The target is a CENP-V/GFA domain-containing protein from Pseudomonadota: MSDIYQGSCLCTAVRYELQTAPKAVSHCHCSQCRKGHGALFATYGSVPRGALRILEGADYLTEYPSSESVLRAFCARCGSSLFWSRSQGEFADWISVALATLDTPFTPQKHKHIHLDSAVHGYPHT

The starting binder is a nanobody (VHH) of 114 residues: QVQLVESGGGLVQAGGSLRLSCAASGSISNIGRMGWYRQAPGKQRELVAAINSFGGATYADSVKGRFTLSRDNAKNTVYLQMNSLKPEDTAVYYCNVLDLRDYWGQGTQVTVSS

The predicted pose of the binder on its target:
């Protein structure tokens, strides 16, 4: 039986489901991730786009083009950052999910910090 | 870059239906929000409907309940099903990529006769 992972935004207007476990888990410290989340870093895991289903609230999802090839999706009602994706190039068939928005428990076997050269100084990275 | 190609326009009697298609081509495989605008002679271009890449659609009040916008992400194509057409729906309909870039198609004429 495949594992199913459910998640939601803060106000629960957007609810989603992952039909497979997130892969390539990373903690991104780049300035766009920090500003986009209001956080020291953002933790993402990726699934094939076909494995993401929006169960409710697709019309609350606002897409922000943070660069020519990157879309960041957030809830227009509460502001929760939910998804990150590329519009072209390698891995454009994948979508990254902000793992802090999962409601189903998930423990990645591997994860890494990226873009540490842009990290806020003086905070532990665990 | 992205090219947008509209099709499906034509002449139809009031109360009839048309289905417009807009296919996006080029090196972009995942386009953000797409939609349809229309422009009648002597009027400003107005938003008719928009759909995000997750399938969430919004509509102008004048078309709610009559028009349905849908999307096939594998083909980067959006479809506008227009039912119960009225003479005031007569316009050139333009496909647009709303959020990433301001890309426009060439337009397709819809004419609704009374």

Residues are numbered sequentially along each chain, without an antibody numbering scheme. All three binding loops of the nanobody meet the site. In CDR1, Ser29 and Asn30 form backbone hydrogen bonds with target Ser87. In CDR2, Asn52 bonds to the target backbone, Ser53 bonds to target Glu63, and Phe54 lies against a largely hydrophobic patch on the target's strands. In CDR3, Leu100 rests on target Pro65 and Leu71, and Arg101 pairs with target Glu68.

Every structure and outcome here is computed by a model; nothing has been measured. Each design is compared with the parent sequence, meaning the best one so far.

## Design 1: Asp99→Asn

Following Asp99→Asn, predicted affinity stays about level with that of the parent sequence. The aspartate only grazes target Glu63 and Pro65, and the asparagine only grazes target Ser87. Binder Arg33 and Leu98 take over contacts with target Glu63 and Pro65 from the Ser53 backbone and Leu100. Removing the negative charge appears to achieve little by itself, and the change is not kept.

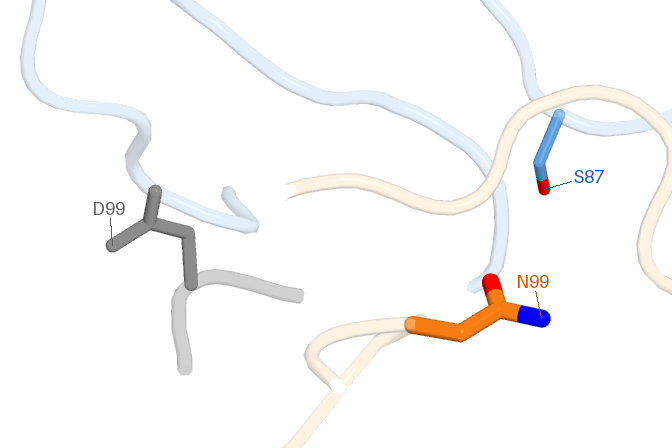
Asp99→Asn near target Ser87, with the old binder laid onto the new pose, the old side chain gray, the new one orange and target residues blue. Throughout, dashed lines are the polar contacts of just the one model drawn; the text goes by what most predictions agree on, which may be fewer bonds.

## Design 2: Asn30→Tyr/Gly32→Ile

The predicted effect of Asn30→Tyr/Gly32→Ile on binding is negligible. Tyr30 trades contact with target Arg49 and the backbone bond to Ser87 for a hydrogen bond to target Glu63, and both new side chains reach target Leu71. The pose shifts, costing binder Ser53 its backbone bond and Phe54 its contact with target Ile95. Gains and losses plausibly cancel, and the parent sequence stands.

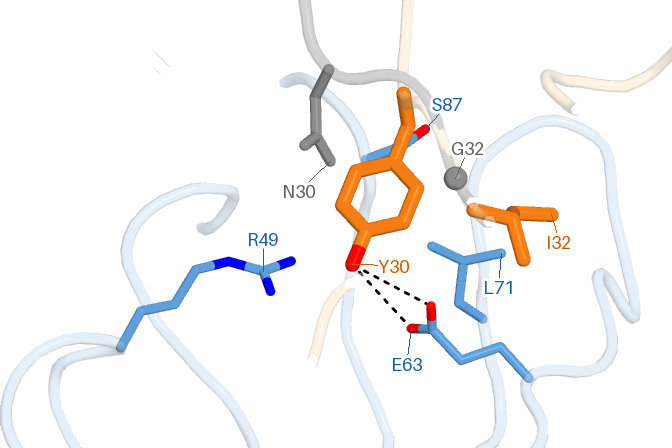
Asn30→Tyr/Gly32→Ile with target Arg49, Glu63, Leu71 and Ser87, the old binder superimposed on the new pose.

## Design 3: Gly56→Asp

The Gly56→Asp change compromises predicted affinity. Gly56, in CDR2, lightly touches target Ala58 and Asp59, whereas the variant cannot be placed on the target with confidence. A new carboxylate may be repelled by target Asp59, or the loop may need the small size and backbone freedom of glycine. Gly56 is retained.

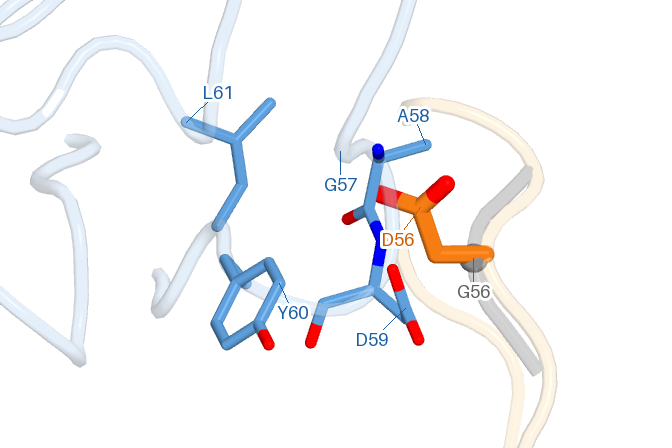
Gly56→Asp laid onto the earlier pose, beside target residues Gly57 to Leu61.

## Design 4: Phe54→Ile/Asp99→Ile

Binding after Phe54→Ile/Asp99→Ile is predicted to be weaker. In the parent sequence, Phe54 contacts target Leu52, Ile54, Leu61, Glu63, Ala73, Phe83 and Ile95, while binder Asp99 hardly participates. The variant has no reliable pose. A branched isoleucine probably cannot cover the patch as a broad ring does, although the effects of the two changes cannot be separated. Neither is kept.

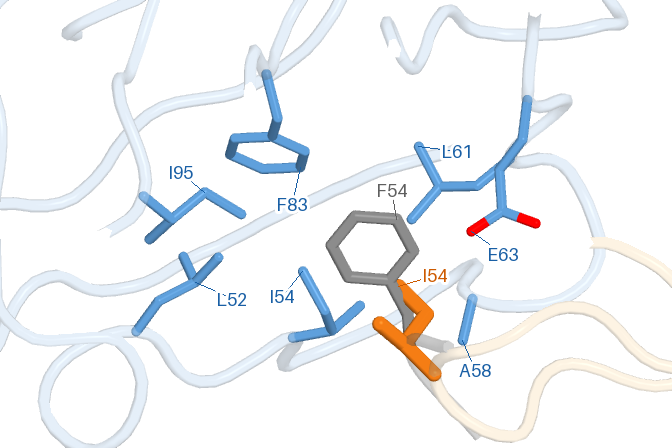
Binder Phe54→Ile among target Leu52, Ile54, Leu61, Phe83 and Ile95.

## Design 5: Arg101→Leu

After Arg101→Leu, the binder is expected to hold the target about as tightly as the parent sequence does. The salt bridge to target Glu68 disappears, and leucine finds no lasting contact in its place. The ion pair thus seems to contribute little, as is common when water competes for both charges. With no gain, Arg101 stays.

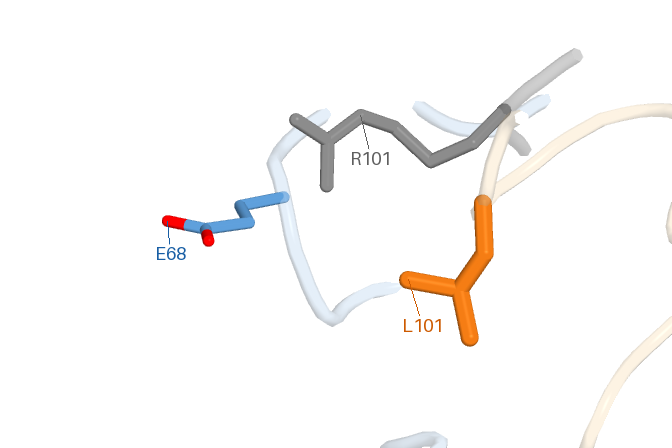
Arg101→Leu and target Glu68.

## Design 6: Asn30→Gln

Following Asn30→Gln, computed affinity decreases. Asn30 lies against target Arg49 and Ser87 and shares a backbone hydrogen bond with the latter. Glutamine carries the same amide one methylene farther out, where it may lack a suitable partner. The variant's pose is uncertain, however, so contacts cannot establish the cause. The change is discarded.

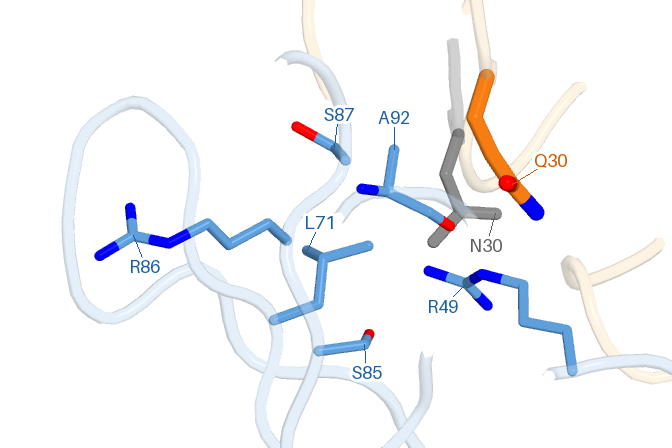
Asn30→Gln near target Arg49, Arg86, Ser87 and Ala92.

## Design 7: Asp99→Tyr

The predicted effect of Asp99→Tyr is an increase in binding. Where aspartate scarcely reaches the target, tyrosine packs against target Ser87. Binder Asn30 gains a hydrogen bond to the backbone of target Ala92, the binder's Arg33 backbone bonds to target Glu63, and Leu98 replaces Leu100 against target Pro65.

Asparagine at position 99 also removes the charge and recruits Arg33 and Leu98, without benefit, so the advantage probably comes from the reach and surface of the ring. This design becomes the parent sequence.

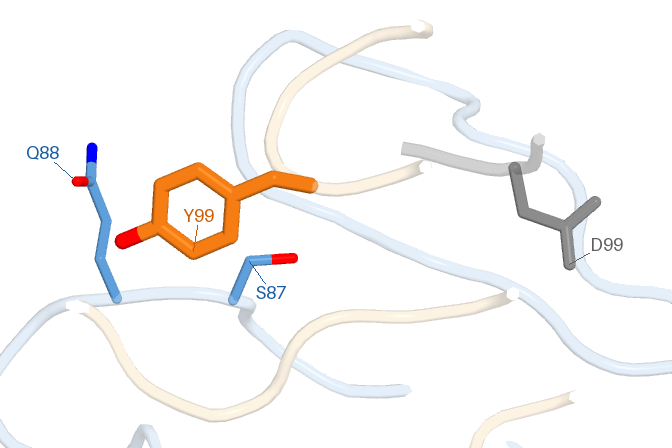
Asp99→Tyr with target Ser87 and Gln88, the old binder superimposed on the new pose.

## Design 8: Gly56→Asp/Ala57→Leu

The Gly56→Asp/Ala57→Leu pair severely compromises modelled affinity. Both original residues are small and skim the target near its Asp59, and their replacement leaves no dependable pose. Asp56 is already unfavorable alone in Design 3. Leucine may add crowding, but its share is not isolated. Both changes are dropped.

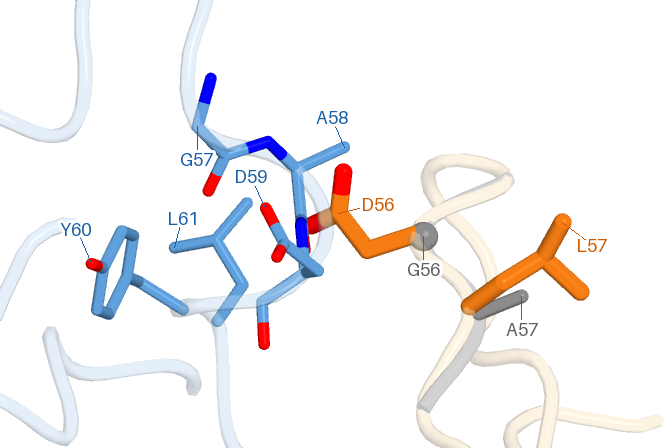
Gly56→Asp/Ala57→Leu laid onto the earlier pose, beside target residues Gly57 to Leu61.

## Design 9: Ser53→Ala

Predicted binding after Ser53→Ala is weaker. Serine donates a hydrogen bond to target Glu63, whereas alanine makes only glancing contact with it. Because the two side chains differ by just the hydroxyl group, the comparison suggests that this bond helps to secure CDR2. Ser53 is retained.

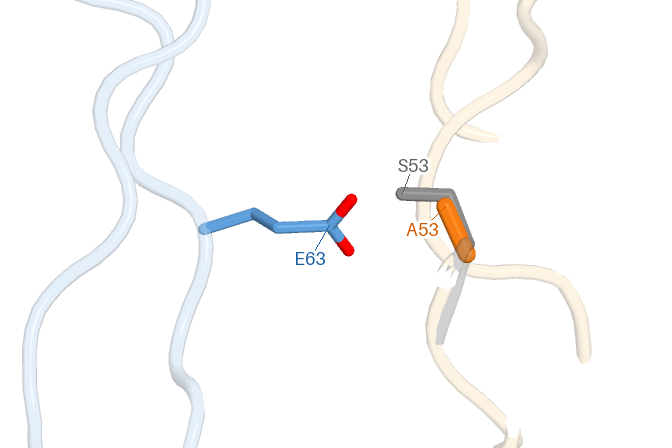
Ser53→Ala and target Glu63.

## Design 10: Asn52→Tyr

After Asn52→Tyr, the binder is predicted to hold the target far more loosely than the parent sequence does. Asn52 hydrogen-bonds to the backbone of target Ala58 and Leu61, and the variant settles into no convincing pose. Backbone partners have little freedom to adjust, so a long aromatic side chain is unlikely to reproduce the geometry of the compact amide. Asn52 stays.

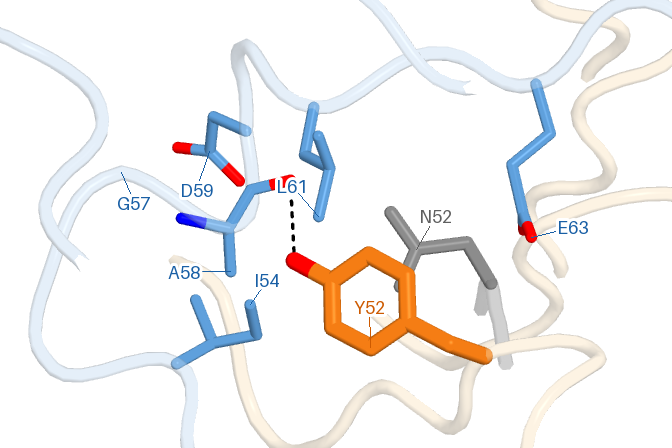
Asn52→Tyr near target Ile54, Ala58, Asp59 and Leu61.

## Design 11: Leu100→Asn

Following Leu100→Asn, predicted affinity increases greatly. In the parent sequence, Leu100 lies against target Glu68, and asparagine keeps that contact. A polar amide is probably a better neighbor for the carboxylate than a hydrocarbon is.

Elsewhere, binder Asn30 gains a hydrogen bond to the backbone of target Arg86. Two contacts seen at the start also return: the Asn30 backbone bond to target Ser87 and the packing of Phe54 against target Leu52. Better seating of the whole binder may therefore contribute. The new parent sequence carries Tyr99 and Asn100.

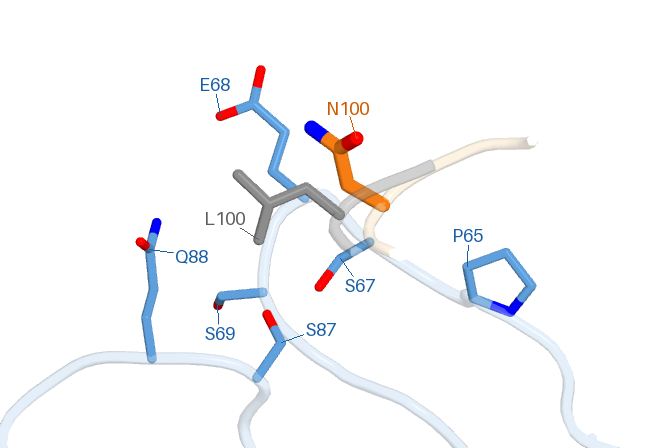
Leu100→Asn with target Pro65, Ser67, Glu68 and Ser69.

## Design 12: Asn30→Tyr/Ser53→Arg

The computed effect of Asn30→Tyr/Ser53→Arg is a large decrease in binding. Tyr30 gives up hydrogen bonds to the backbone of target Arg86 and Ala92 but makes one to target Asp93. Arg53 replaces serine's bonds to target Glu63 with a salt bridge, while bringing its positive charge close to target Arg49. Binder Ser29 and Phe54 lose contacts too. Repulsion and displacement may outweigh the new interactions, though this pair alone cannot show which change is responsible. Neither is kept.

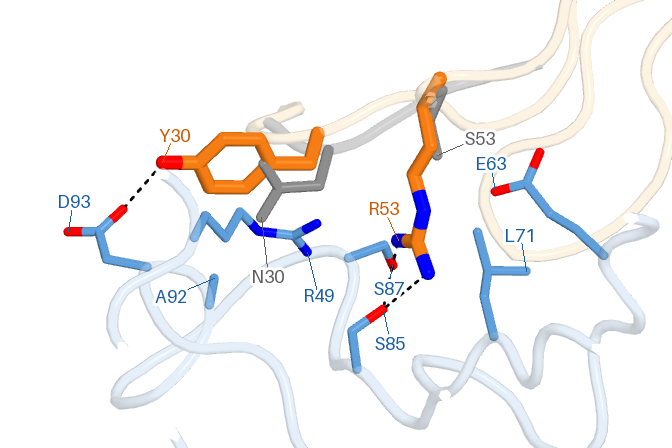
Asn30→Tyr/Ser53→Arg among target Arg49, Glu63, Ser85, Ser87 and Asp93.

## Design 13: Asn52→Val/Gly56→Phe

The Asn52→Val/Gly56→Phe pair sharply reduces predicted affinity, and no trustworthy pose emerges. The valine side chain cannot make asparagine's hydrogen bonds to target Ala58 and Leu61, while phenylalanine adds a ring where glycine brushes target Ala58 and Asp59. Either change could unseat CDR2, and both are discarded.

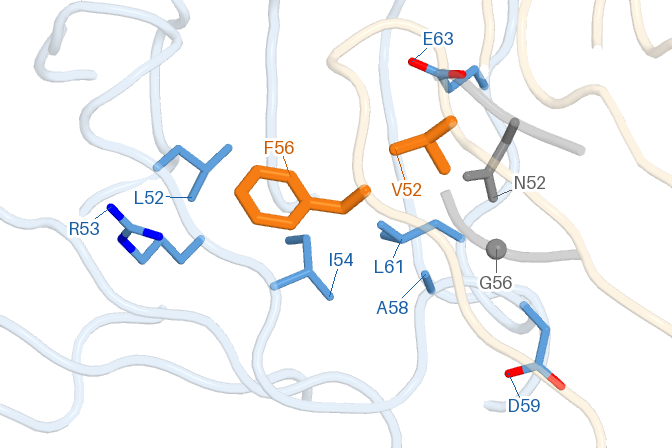
Asn52→Val/Gly56→Phe near target Ile54, Ala58, Asp59 and Leu61.

## Design 14: Ser53→Arg

Modelled binding after Ser53→Arg is much weaker. As in Design 12, arginine forms a salt bridge with target Glu63, bonds to Ser85 and lies against Leu71, but it approaches target Arg49 and sacrifices serine's hydrogen bonds. Binder Asn30 loses its bonds to target Arg86 and Ser87, and Phe54 leaves target Leu52.

Arg53 is thus sufficient for a large predicted loss without Tyr30. Its bulk and charge apparently disturb more than its new contacts repay, and the parent sequence stands.

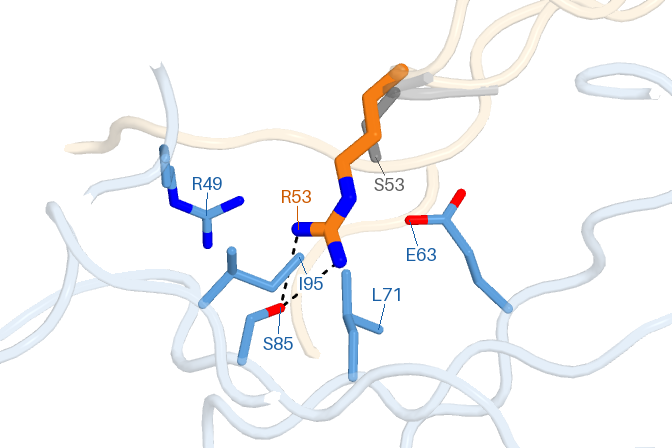
Ser53→Arg among target Arg49, Glu63, Leu71, Ser85 and Ile95.

## Design 15: Ser29→Gly/Asn30→Lys

After Ser29→Gly/Asn30→Lys, the binder is expected to hold the target more tightly than the parent sequence does. Gly29 loses serine's hydrogen bond to target Ser87, and Lys30 loses asparagine's bonds to target Arg86 and Ala92. Lysine, however, keeps the backbone bond to target Ser87, extends its packing to target Ala92 and Asp93, and forms a salt bridge with Asp93.

These gains plausibly outweigh the nearby like charge of target Arg49, and glycine may help the loop adjust. Neither change is tested alone, so the credit belongs to the pair. Both enter the parent sequence.

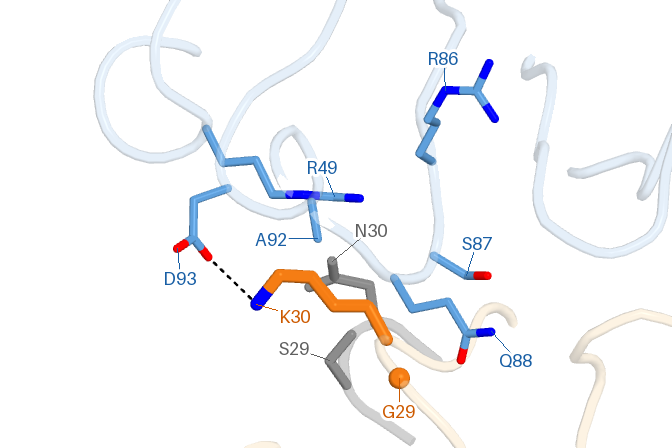
Ser29→Gly/Asn30→Lys with target Arg49, Ser87, Gln88, Ala92 and Asp93.

## Design 16: Gly56→Trp/Tyr99→Glu

Following Gly56→Trp/Tyr99→Glu, predicted affinity falls steeply. In the parent sequence, Tyr99 rests on target Ser87 and hydrogen-bonds to target Gln88. The variant adopts a different pose, with Trp56 against target Thr62 and Glu99 just reaching target Ile54 and Ala58. Added bulk in CDR2, exchange of the CDR3 ring for a charge, or both may drive the rearrangement. Neither change is kept.

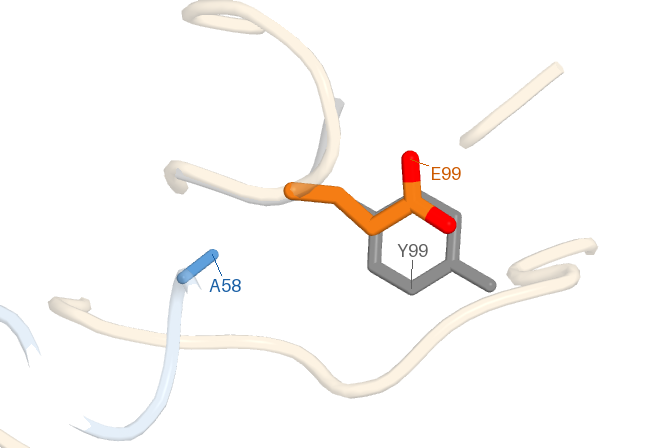
Tyr99→Glu near target Ala58, the old binder superimposed on the new pose.

## Design 17: Ser27→Asn/Asn52→Gly

The predicted effect of Ser27→Asn/Asn52→Gly is a large loss of binding. Position 27 goes from a faint contact with target Gln88 to a backbone hydrogen bond. Gly52, meanwhile, loses the bonds to target Ala58 and Leu61 and merely grazes target Glu63. Position 52 is the likelier cause, since every design that replaces its asparagine fares badly, but Asn27 is not tested separately. Both changes are dropped.

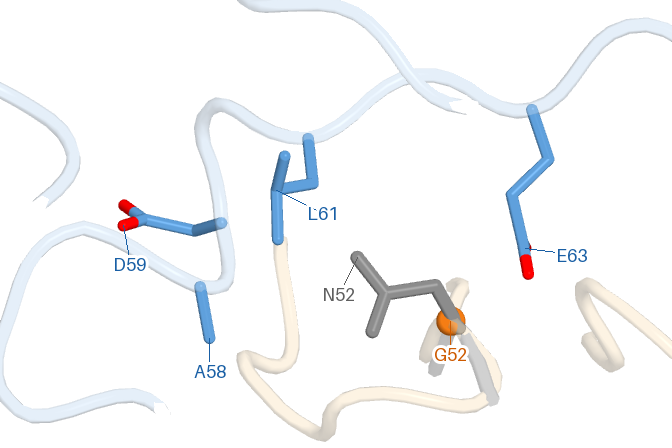
Asn52→Gly with target Ala58, Asp59, Leu61 and Glu63.

## The resulting sequence and its interface

The best sequence is that of Design 15, which carries Ser29→Gly/Asn30→Lys/Asp99→Tyr/Leu100→Asn: QVQLVESGGGLVQAGGSLRLSCAASGSIGKIGRMGWYRQAPGKQRELVAAINSFGGATYADSVKGRFTLSRDNAKNTVYLQMNSLKPEDTAVYYCNVLYNRDYWGQGTQVTVSS

It is predicted to bind far better than the starting nanobody, and its interface is modelled with confidence.

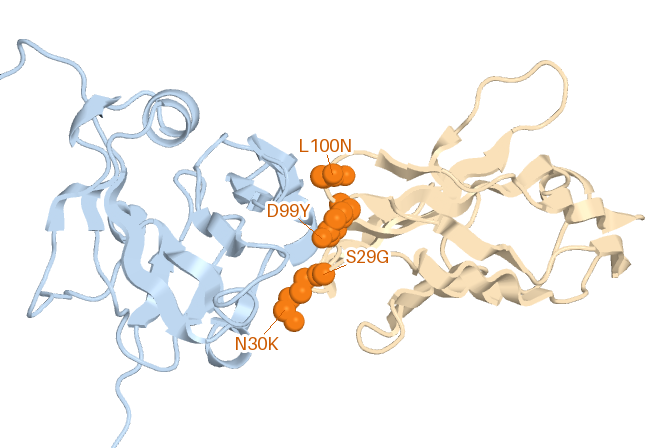
The whole final complex, with the target pale blue, the binder pale orange and side chains that differ from the start shown as orange spheres.

The predictions favor leaving CDR2 intact as the core of the interface. Asn52 supplies a compact amide for the backbone of target Ala58 and Leu61, Ser53 a small hydroxyl for target Glu63, and Phe54 an aromatic ring for the hydrophobic strand surface. The binder's Arg33 backbone and Leu98 add support at target Glu63 and Pro65.

The predicted gains come from the other loops. CDR3 does best with tyrosine at position 99, against target Ser87 and Gln88, and a small polar residue at 100, where asparagine hydrogen-bonds to target Glu68 in the final model. In CDR1, a lysine at 30 that reaches target Asp93 is favored in combination with glycine at 29. The salt bridge from binder Arg101 appears dispensable, at least in the starting sequence.

The predictions argue against replacing binder Asn52, removing the hydroxyl or placing arginine at 53, and putting glutamine at 30 or aspartate at 56. On the less direct evidence of paired changes, they also disfavor bulk at 56 and 57 and loss of the rings at 54 and 99.